# Substitutions in a minibinder against a Bartonella TIGR01244 family protein

The starting design was a 73-residue minibinder that laid two helices against its target, a TIGR01244 family protein from Bartonella.

Target: MTIREIDEDVFVSGQITEEFVDELAQAGFKTIICNRPDKEETTQIDFARIKEKAEKCGMDVYYIPVSPPQLEQATIDHMQTTLQSAKKPILAYCRSGSRSSQLYQLIKNQTTIDKPHCP

Starting design: VVDLIKILLSILERYMRRGDARKAKETLIRLRKLIRYYYRLGKFASKRELRLFKRYRRMYKRLYREYKRQFGA

A model of the two together, with the target as the first chain:
């Protein structure tokens, strides 16, 4: 499992464990976002287990699953709204971290691109 | 565990280079908590992981001294 910072106080990783949630809490992380749909793999740790552990550690936790190849506008809107209010540092995870990173960058590019210079 | 410590050390160095004393201090506090957690837990998967942890703890101590020198006490 590889964790990486993709923006200030925003991190992505592959699938996490309840033990890693303890590590995140000790390091002062405030928010976990799950971008991995439950049941992608038969041995996958369900979101409910991560949620329970995160809440016991006092962290906010969100379930915003991304099922390739489709990325629905409702999912984008949900992630964007969550990111606007989420306490940092944030860890977003999926199977490898790739979906979480791509979704975050998509939203960041949308909010930083100002197409109309003219009225 | 060692991956998270390594990342936080890299972040600490970045904030110190930027002169951001507040974010550097926040990162030092996170590092101290995480290092103490693993020291108390006593759980390392291998001799290599233990050696990496010791190396990162030494780096933490060095950066803490540099922080105090750079931003004053």
């Amino acid at each position: 499992m590889t964790i990486r910072e993709i923006d200030e106080d925003v991190f992505v990783s592959g699938q996490i464990t309840e033990e890693f949630v303890d590590e995140l809490a000790q390091a002062g992380f405030k928010t976990i976002i799950c971008n991995r749909p439950d049941k992608e793999e038969t041995t996958q740790i369900d979101f409910a287990r991560i949620k329970e552990k995160a809440e016991k550690c006092g962290m906010d936790v969100y379930y915003i699953p991304v099922s390739p190849p489709q990325l629905e506008q409702a999912t984008i809107d949900h992630m964007q709204t969550t990111l606007q209010s989420a306490k940092k540092p944030i860890l977003a995870y999926c199977r490898s971290g790739s979906r979480s990173s791509q979704l975050y960058q998509l939203i960041k590019n949308q909010t930083t691109i100002d197409k109309p210079h003219c009225p | 565990v060692v991956d998270l410590i390594k990342i936080l050390l890299s972040i600490l160095e970045r904030y110190m280079r930027r002169g951001d004393a507040r974010k550097a201090k926040e990162t030092l506090i996170r590092l101290r908590k995480l290092i103490r957690y693993y020291y108390r837990l006593g759980k390392f998967a291998s001799k290599r992981e233990l050696r990496l942890f010791k190396r990162y703890r030494r780096m933490y101590k060095r950066l803490y001294r540099e922080y105090k020198r750079q931003f004053g006490a």

On the binder's first helix, L4, I7 and I11 covered a patch including target I3, F11 and F29, while R14 and Y15 reached target E5 and E8. On the second, K23 paired with target D9, R30 met the loop at target G28, and Y37 and Y38 rested against target Q26 and E23.

All structures and binding changes here were computed by a predictive model rather than measured.

## Step 1: Y to T at position 37

Binder Y37 lay against target Q26. With threonine introduced, binding was predicted to weaken. T37 hydrogen-bonded to Q26, but contacts shifted elsewhere, and binder K23 lost its salt bridge to target D9. The broad ring may have seated the second helix better.

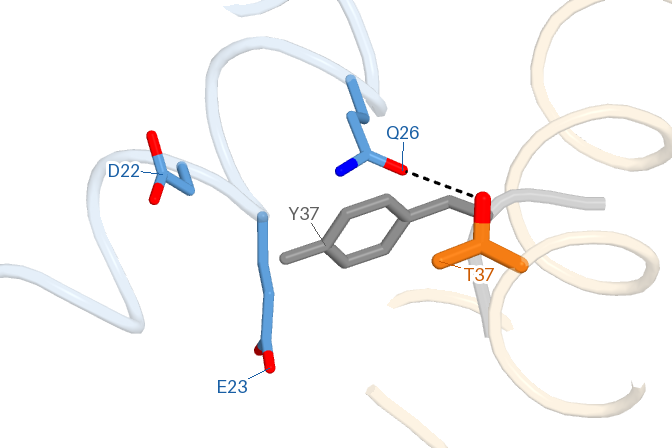
Y to T at position 37 near target D22, E23 and Q26, with the old side chain gray, the new orange and target residues blue. Throughout, dashed lines are the polar contacts of just the one model drawn; a bond that most other predictions lack is treated as absent in the text.

## Step 2: R to Y at position 30

Binder R30 touched target A27 and P89 and hydrogen-bonded to the G28 backbone. In the prediction, the tyrosine variant greatly underperformed the starting design. It could not be placed reliably, perhaps because a rigid ring could not reproduce arginine's flexible reach to the backbone.

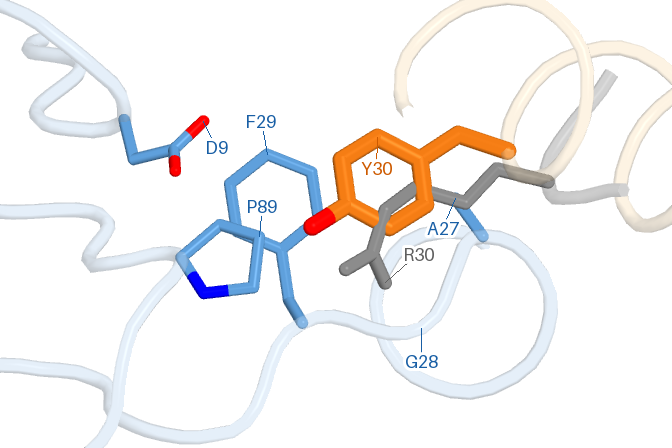
R to Y at position 30, with target A27, G28 and P89.

## Step 3: I to W at position 11

Binder I11 contacted E5 and F11 on the target's strands. Modelled in the complex, the tryptophan variant seemed a weaker binder. W11 kept target F11 but exchanged E5 for I3, suggesting that its bulk shifted the fit.

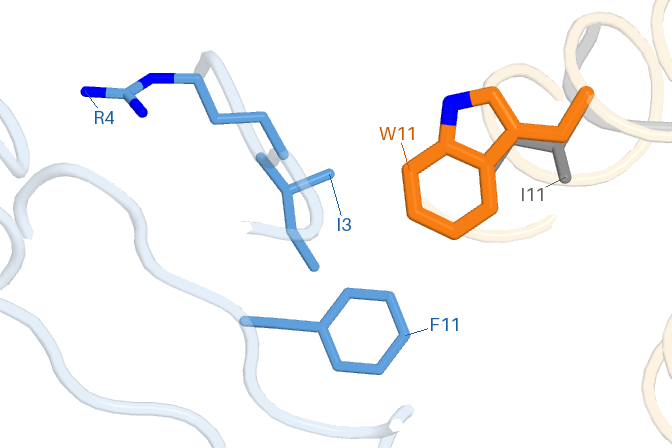
I to W at position 11 near target I3, R4 and F11, with the old binder laid onto the new pose.

## Step 4: L to R at position 4

Binder L4 sat against target E23 and F29. Arginine yielded a binder expected to grip far less firmly than the starting design. No dependable arrangement emerged. Despite the nearby glutamate, this partly hydrophobic site probably accommodated a charge poorly.

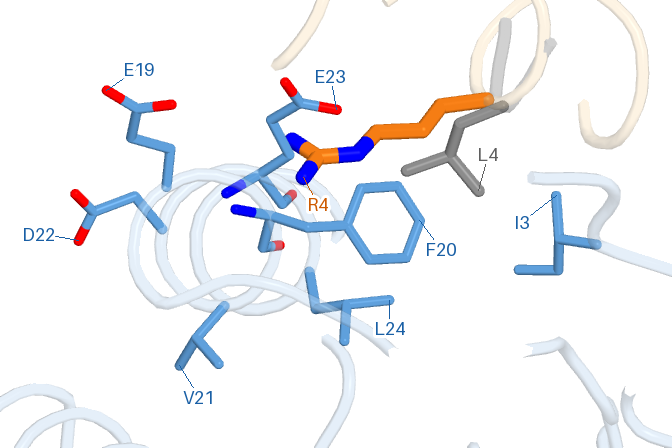
L to R at position 4, laid onto the earlier pose near target F20, E23 and L24.

## Step 5: K to N at position 33

Binder K33, on the second helix, only grazed target Q26. For the asparagine variant, predicted affinity improved greatly. N33 also just brushed Q26, while binder V1 gained a backbone hydrogen bond to target E23. These contacts did not readily explain so large a gain. The variant became the best design so far.

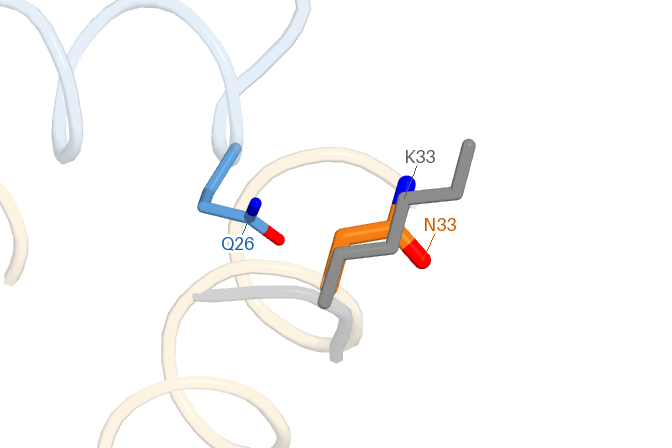
K to N at position 33, beside target Q26.

## Step 6: K to I at position 23

Binder K23 now formed salt bridges with target E8 and D9. Isoleucine made computed binding weaker. I23 still touched E8 but could form neither bridge, so this acidic loop likely favored a positive charge.

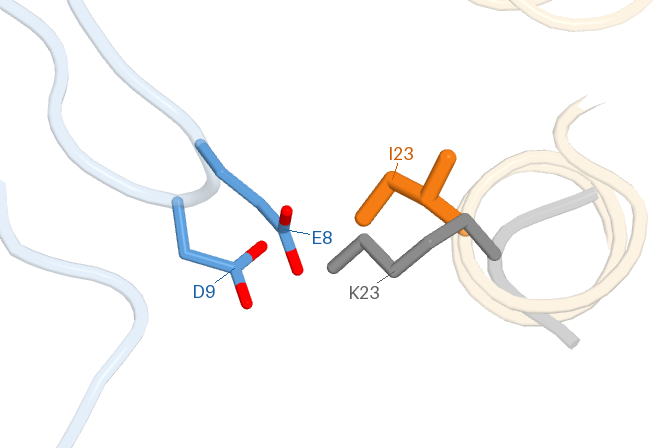
K to I at position 23, with target E8 and D9.

## Step 7: R to D at position 30

Binder R30 hydrogen-bonded to the backbone of target A27 and G28 and leaned on P89. With aspartate in its place, binding was expected to weaken. D30 kept only a packing contact with A27. Short and unable to donate those hydrogen bonds, it apparently cost more than new contacts elsewhere repaid.

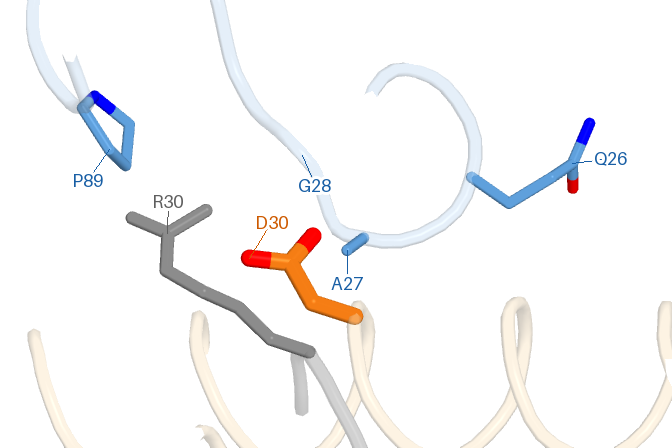
R to D at position 30, with target A27, G28 and P89.

## Step 8: A to E at position 24 and Y to R at position 37

Binder A24, on the second helix, had no lasting target contact, while Y37 touched target Q26. As modelled, the pair fell far short of the best design so far. Binder E24 found no partner and R37 formed a salt bridge with target D22, but binder V1 and R22 lost their bonds to target E23 and E8. Losing the ring may have mattered, though neither substitution was tested alone.

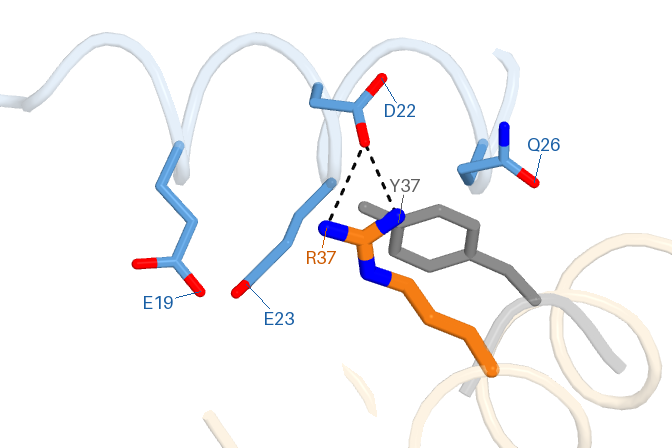
Y to R at position 37, with target D22, E23 and Q26.

## Step 9: L to M at position 4

Binder L4 nestled against E23 and L24 on the target's helix. The modelled methionine variant appeared a much weaker binder. M4 kept both contacts and added target F20, while binder V1 lost its backbone hydrogen bond. Leucine's branched shape may have fitted better, but the contacts left the size of the drop unexplained.

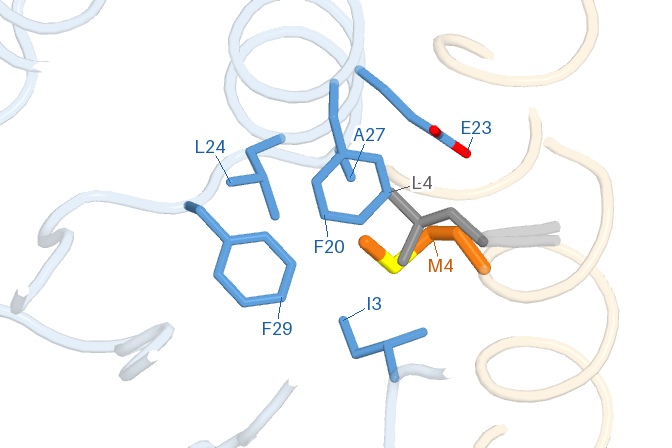
L to M at position 4, with target F20, E23 and L24.

## Step 10: V to R at position 1 and L to E at position 34

Both binder residues met target E23, the terminal V1 through a backbone hydrogen bond and L34 by packing from the second helix. Together the substitutions gave a far looser predicted grip, and the binder's placement became uncertain. Binder E34 may have repelled target E23, although its effect could not be separated from that of binder R1.

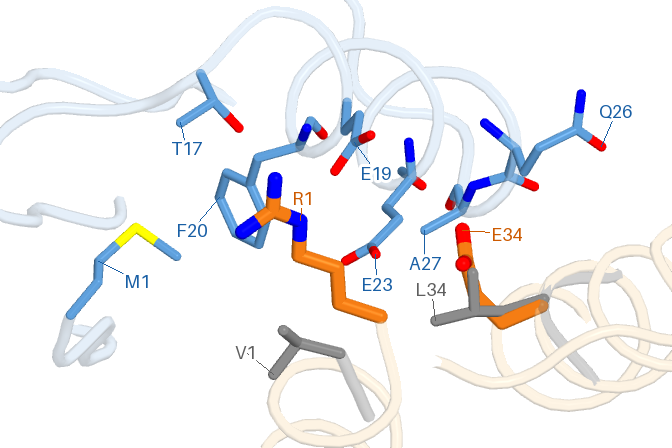
V to R at position 1 and L to E at position 34, laid onto the earlier pose near target F20, E23 and A27.

## Step 11: R to K at position 36

Binder R36, on the second helix, made no consistent target contact. For the lysine variant, predicted affinity held about steady. K36 likewise had no partner and preserved the charge, probably explaining the tolerance, although two polar contacts elsewhere disappeared. The substitution was not kept.

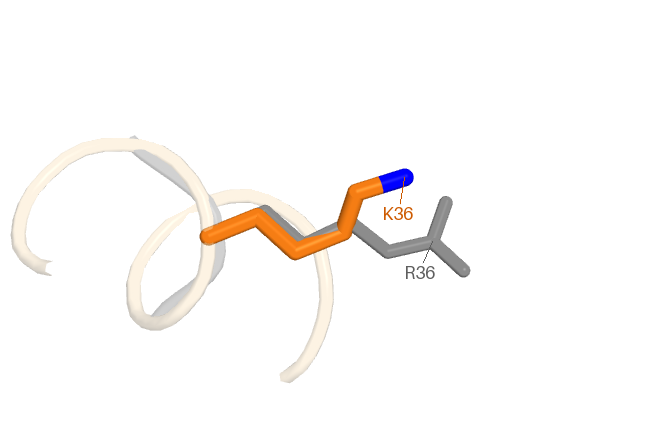
R to K at position 36, with no target residue close enough to draw.

## Step 12: L to H at position 34

Binder L34 rested on target E23. Histidine made modelled binding much weaker. H34 touched target E23 and A27, but binder V1 lost its hydrogen bond, and binder R22 and K23 lost contacts with target E8. A polar ring plausibly disturbed how the helix sat.

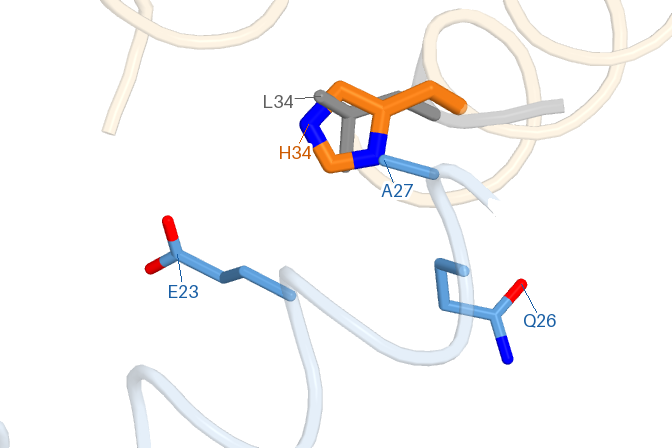
L to H at position 34, with target E23, Q26 and A27.

## Step 13: L to W at position 4

Binder L4 contacted target E23 and L24. With tryptophan introduced, binding was predicted to weaken sharply. W4 spread across target I3, F11, F20, L24, A27 and F29. As with methionine, wider contact did not help, suggesting that shape mattered alongside hydrophobicity.

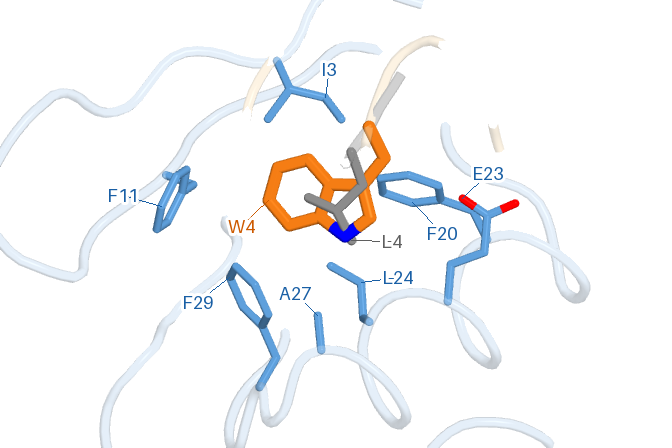
L to W at position 4, with target I3, F11, F20, L24 and F29.

## Step 14: Y to L at position 37

Binder Y37 leaned on target Q26. The leucine variant was computed to perform far below the best design so far. L37 touched target E23 instead, and distant contacts with target E8 were lost. Hydrophobicity alone apparently could not replace tyrosine.

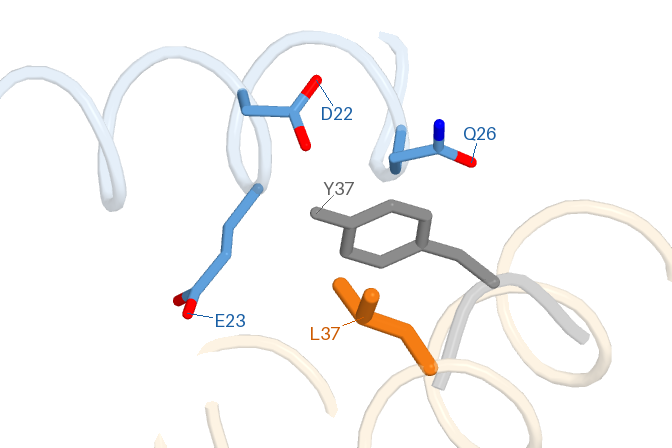
Y to L at position 37, with target D22, E23 and Q26.

## Step 15: I to V at position 11 and Y to K at position 38

Binder I11 touched target E5 and F11, while Y38 lay against target E23 and hydrogen-bonded to it. Modelled in the complex, the double variant seemed a stronger binder. V11 kept both contacts, and K38 had no stable partner. Binder L8 gained target F11 and binder L34 gained target A27, so the helices may have settled more snugly. Neither substitution could be credited alone, and both were carried forward.

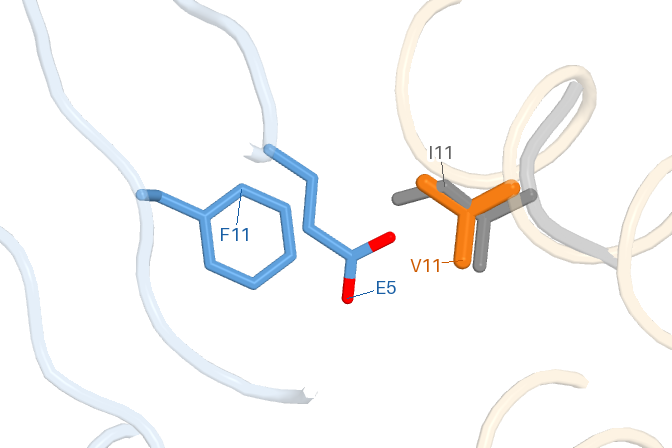
I to V at position 11, with target E5 and F11.

## Step 16: V to S at position 1

Binder V1 touched target E23 and made a backbone hydrogen bond to it. Serine yielded a binder predicted to grip more firmly than the best design so far. S1 scarcely reached E23, but binder K38 now formed a salt bridge with it. The smaller terminal residue may have freed the glutamate for that pairing. Serine was kept.

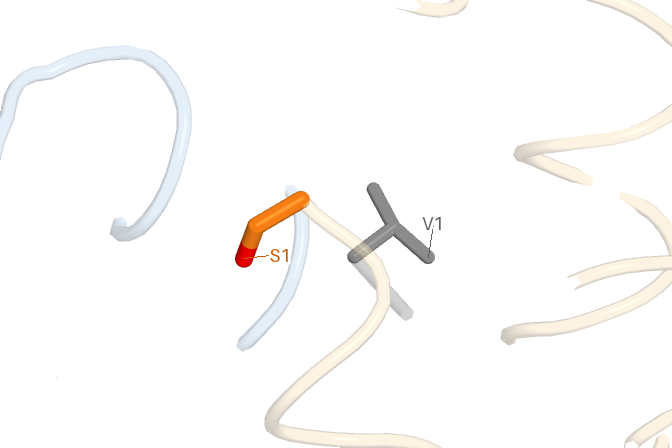
V to S at position 1, with the old binder laid onto the new pose and no target residue close enough to draw.

## Step 17: L to F at position 34

Binder L34 lay against target E23 and A27. For the phenylalanine variant, predicted affinity declined steeply. F34 added target Q26, but binder L4 lost target F20 and binder K23 lost target E8. The larger ring probably wedged the binder out of its earlier fit.

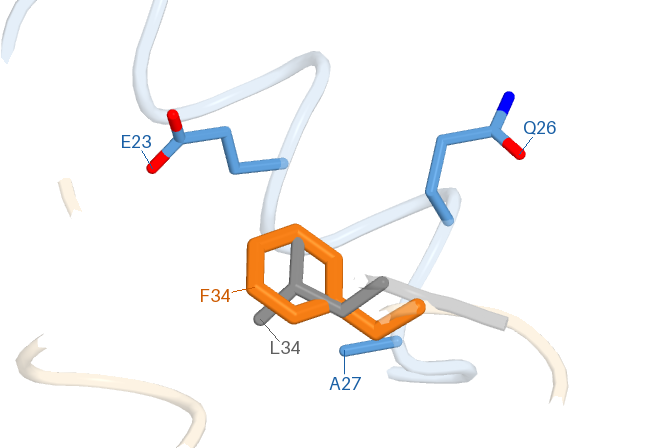
L to F at position 34, with target E23, Q26 and A27.

## The final design

The best design overall came from step 16, with far better predicted binding than the start. It carried V to S at position 1, I to V at position 11, K to N at position 33 and Y to K at position 38.

Final design: SVDLIKILLSVLERYMRRGDARKAKETLIRLRNLIRYKYRLGKFASKRELRLFKRYRRMYKRLYREYKRQFGA

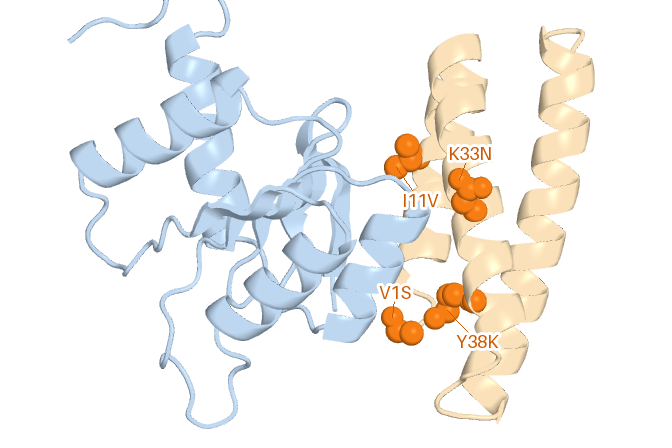
The final complex, with the target pale blue, the binder pale orange and side chains that differ from the start as orange spheres.

## What this target wants from a binder

The predictions favored aliphatic side chains of moderate size at the core: binder L4 against target F20, E23, L24 and F29, binder I7, L8 and V11 around target F11, and binder L34 against target E23 and A27.

Around that core, they favored arginine at binder position 30 for the backbone of target A27 and G28, lysine at 23 for target E8 and D9, and tyrosine at 37 for target Q26. Binder R14, R22 and K38 added salt bridges to target E5, E8 and E23, though their separate contributions went untested. Asparagine at 33 and serine at 1 were preferred despite minimal direct contact.

The predictions argued against longer, bulkier or charged replacements at binder position 4, rings at 11 or 34, and giving up binder K23, R30 or Y37. Touching more target residues was no guarantee of stronger predicted binding.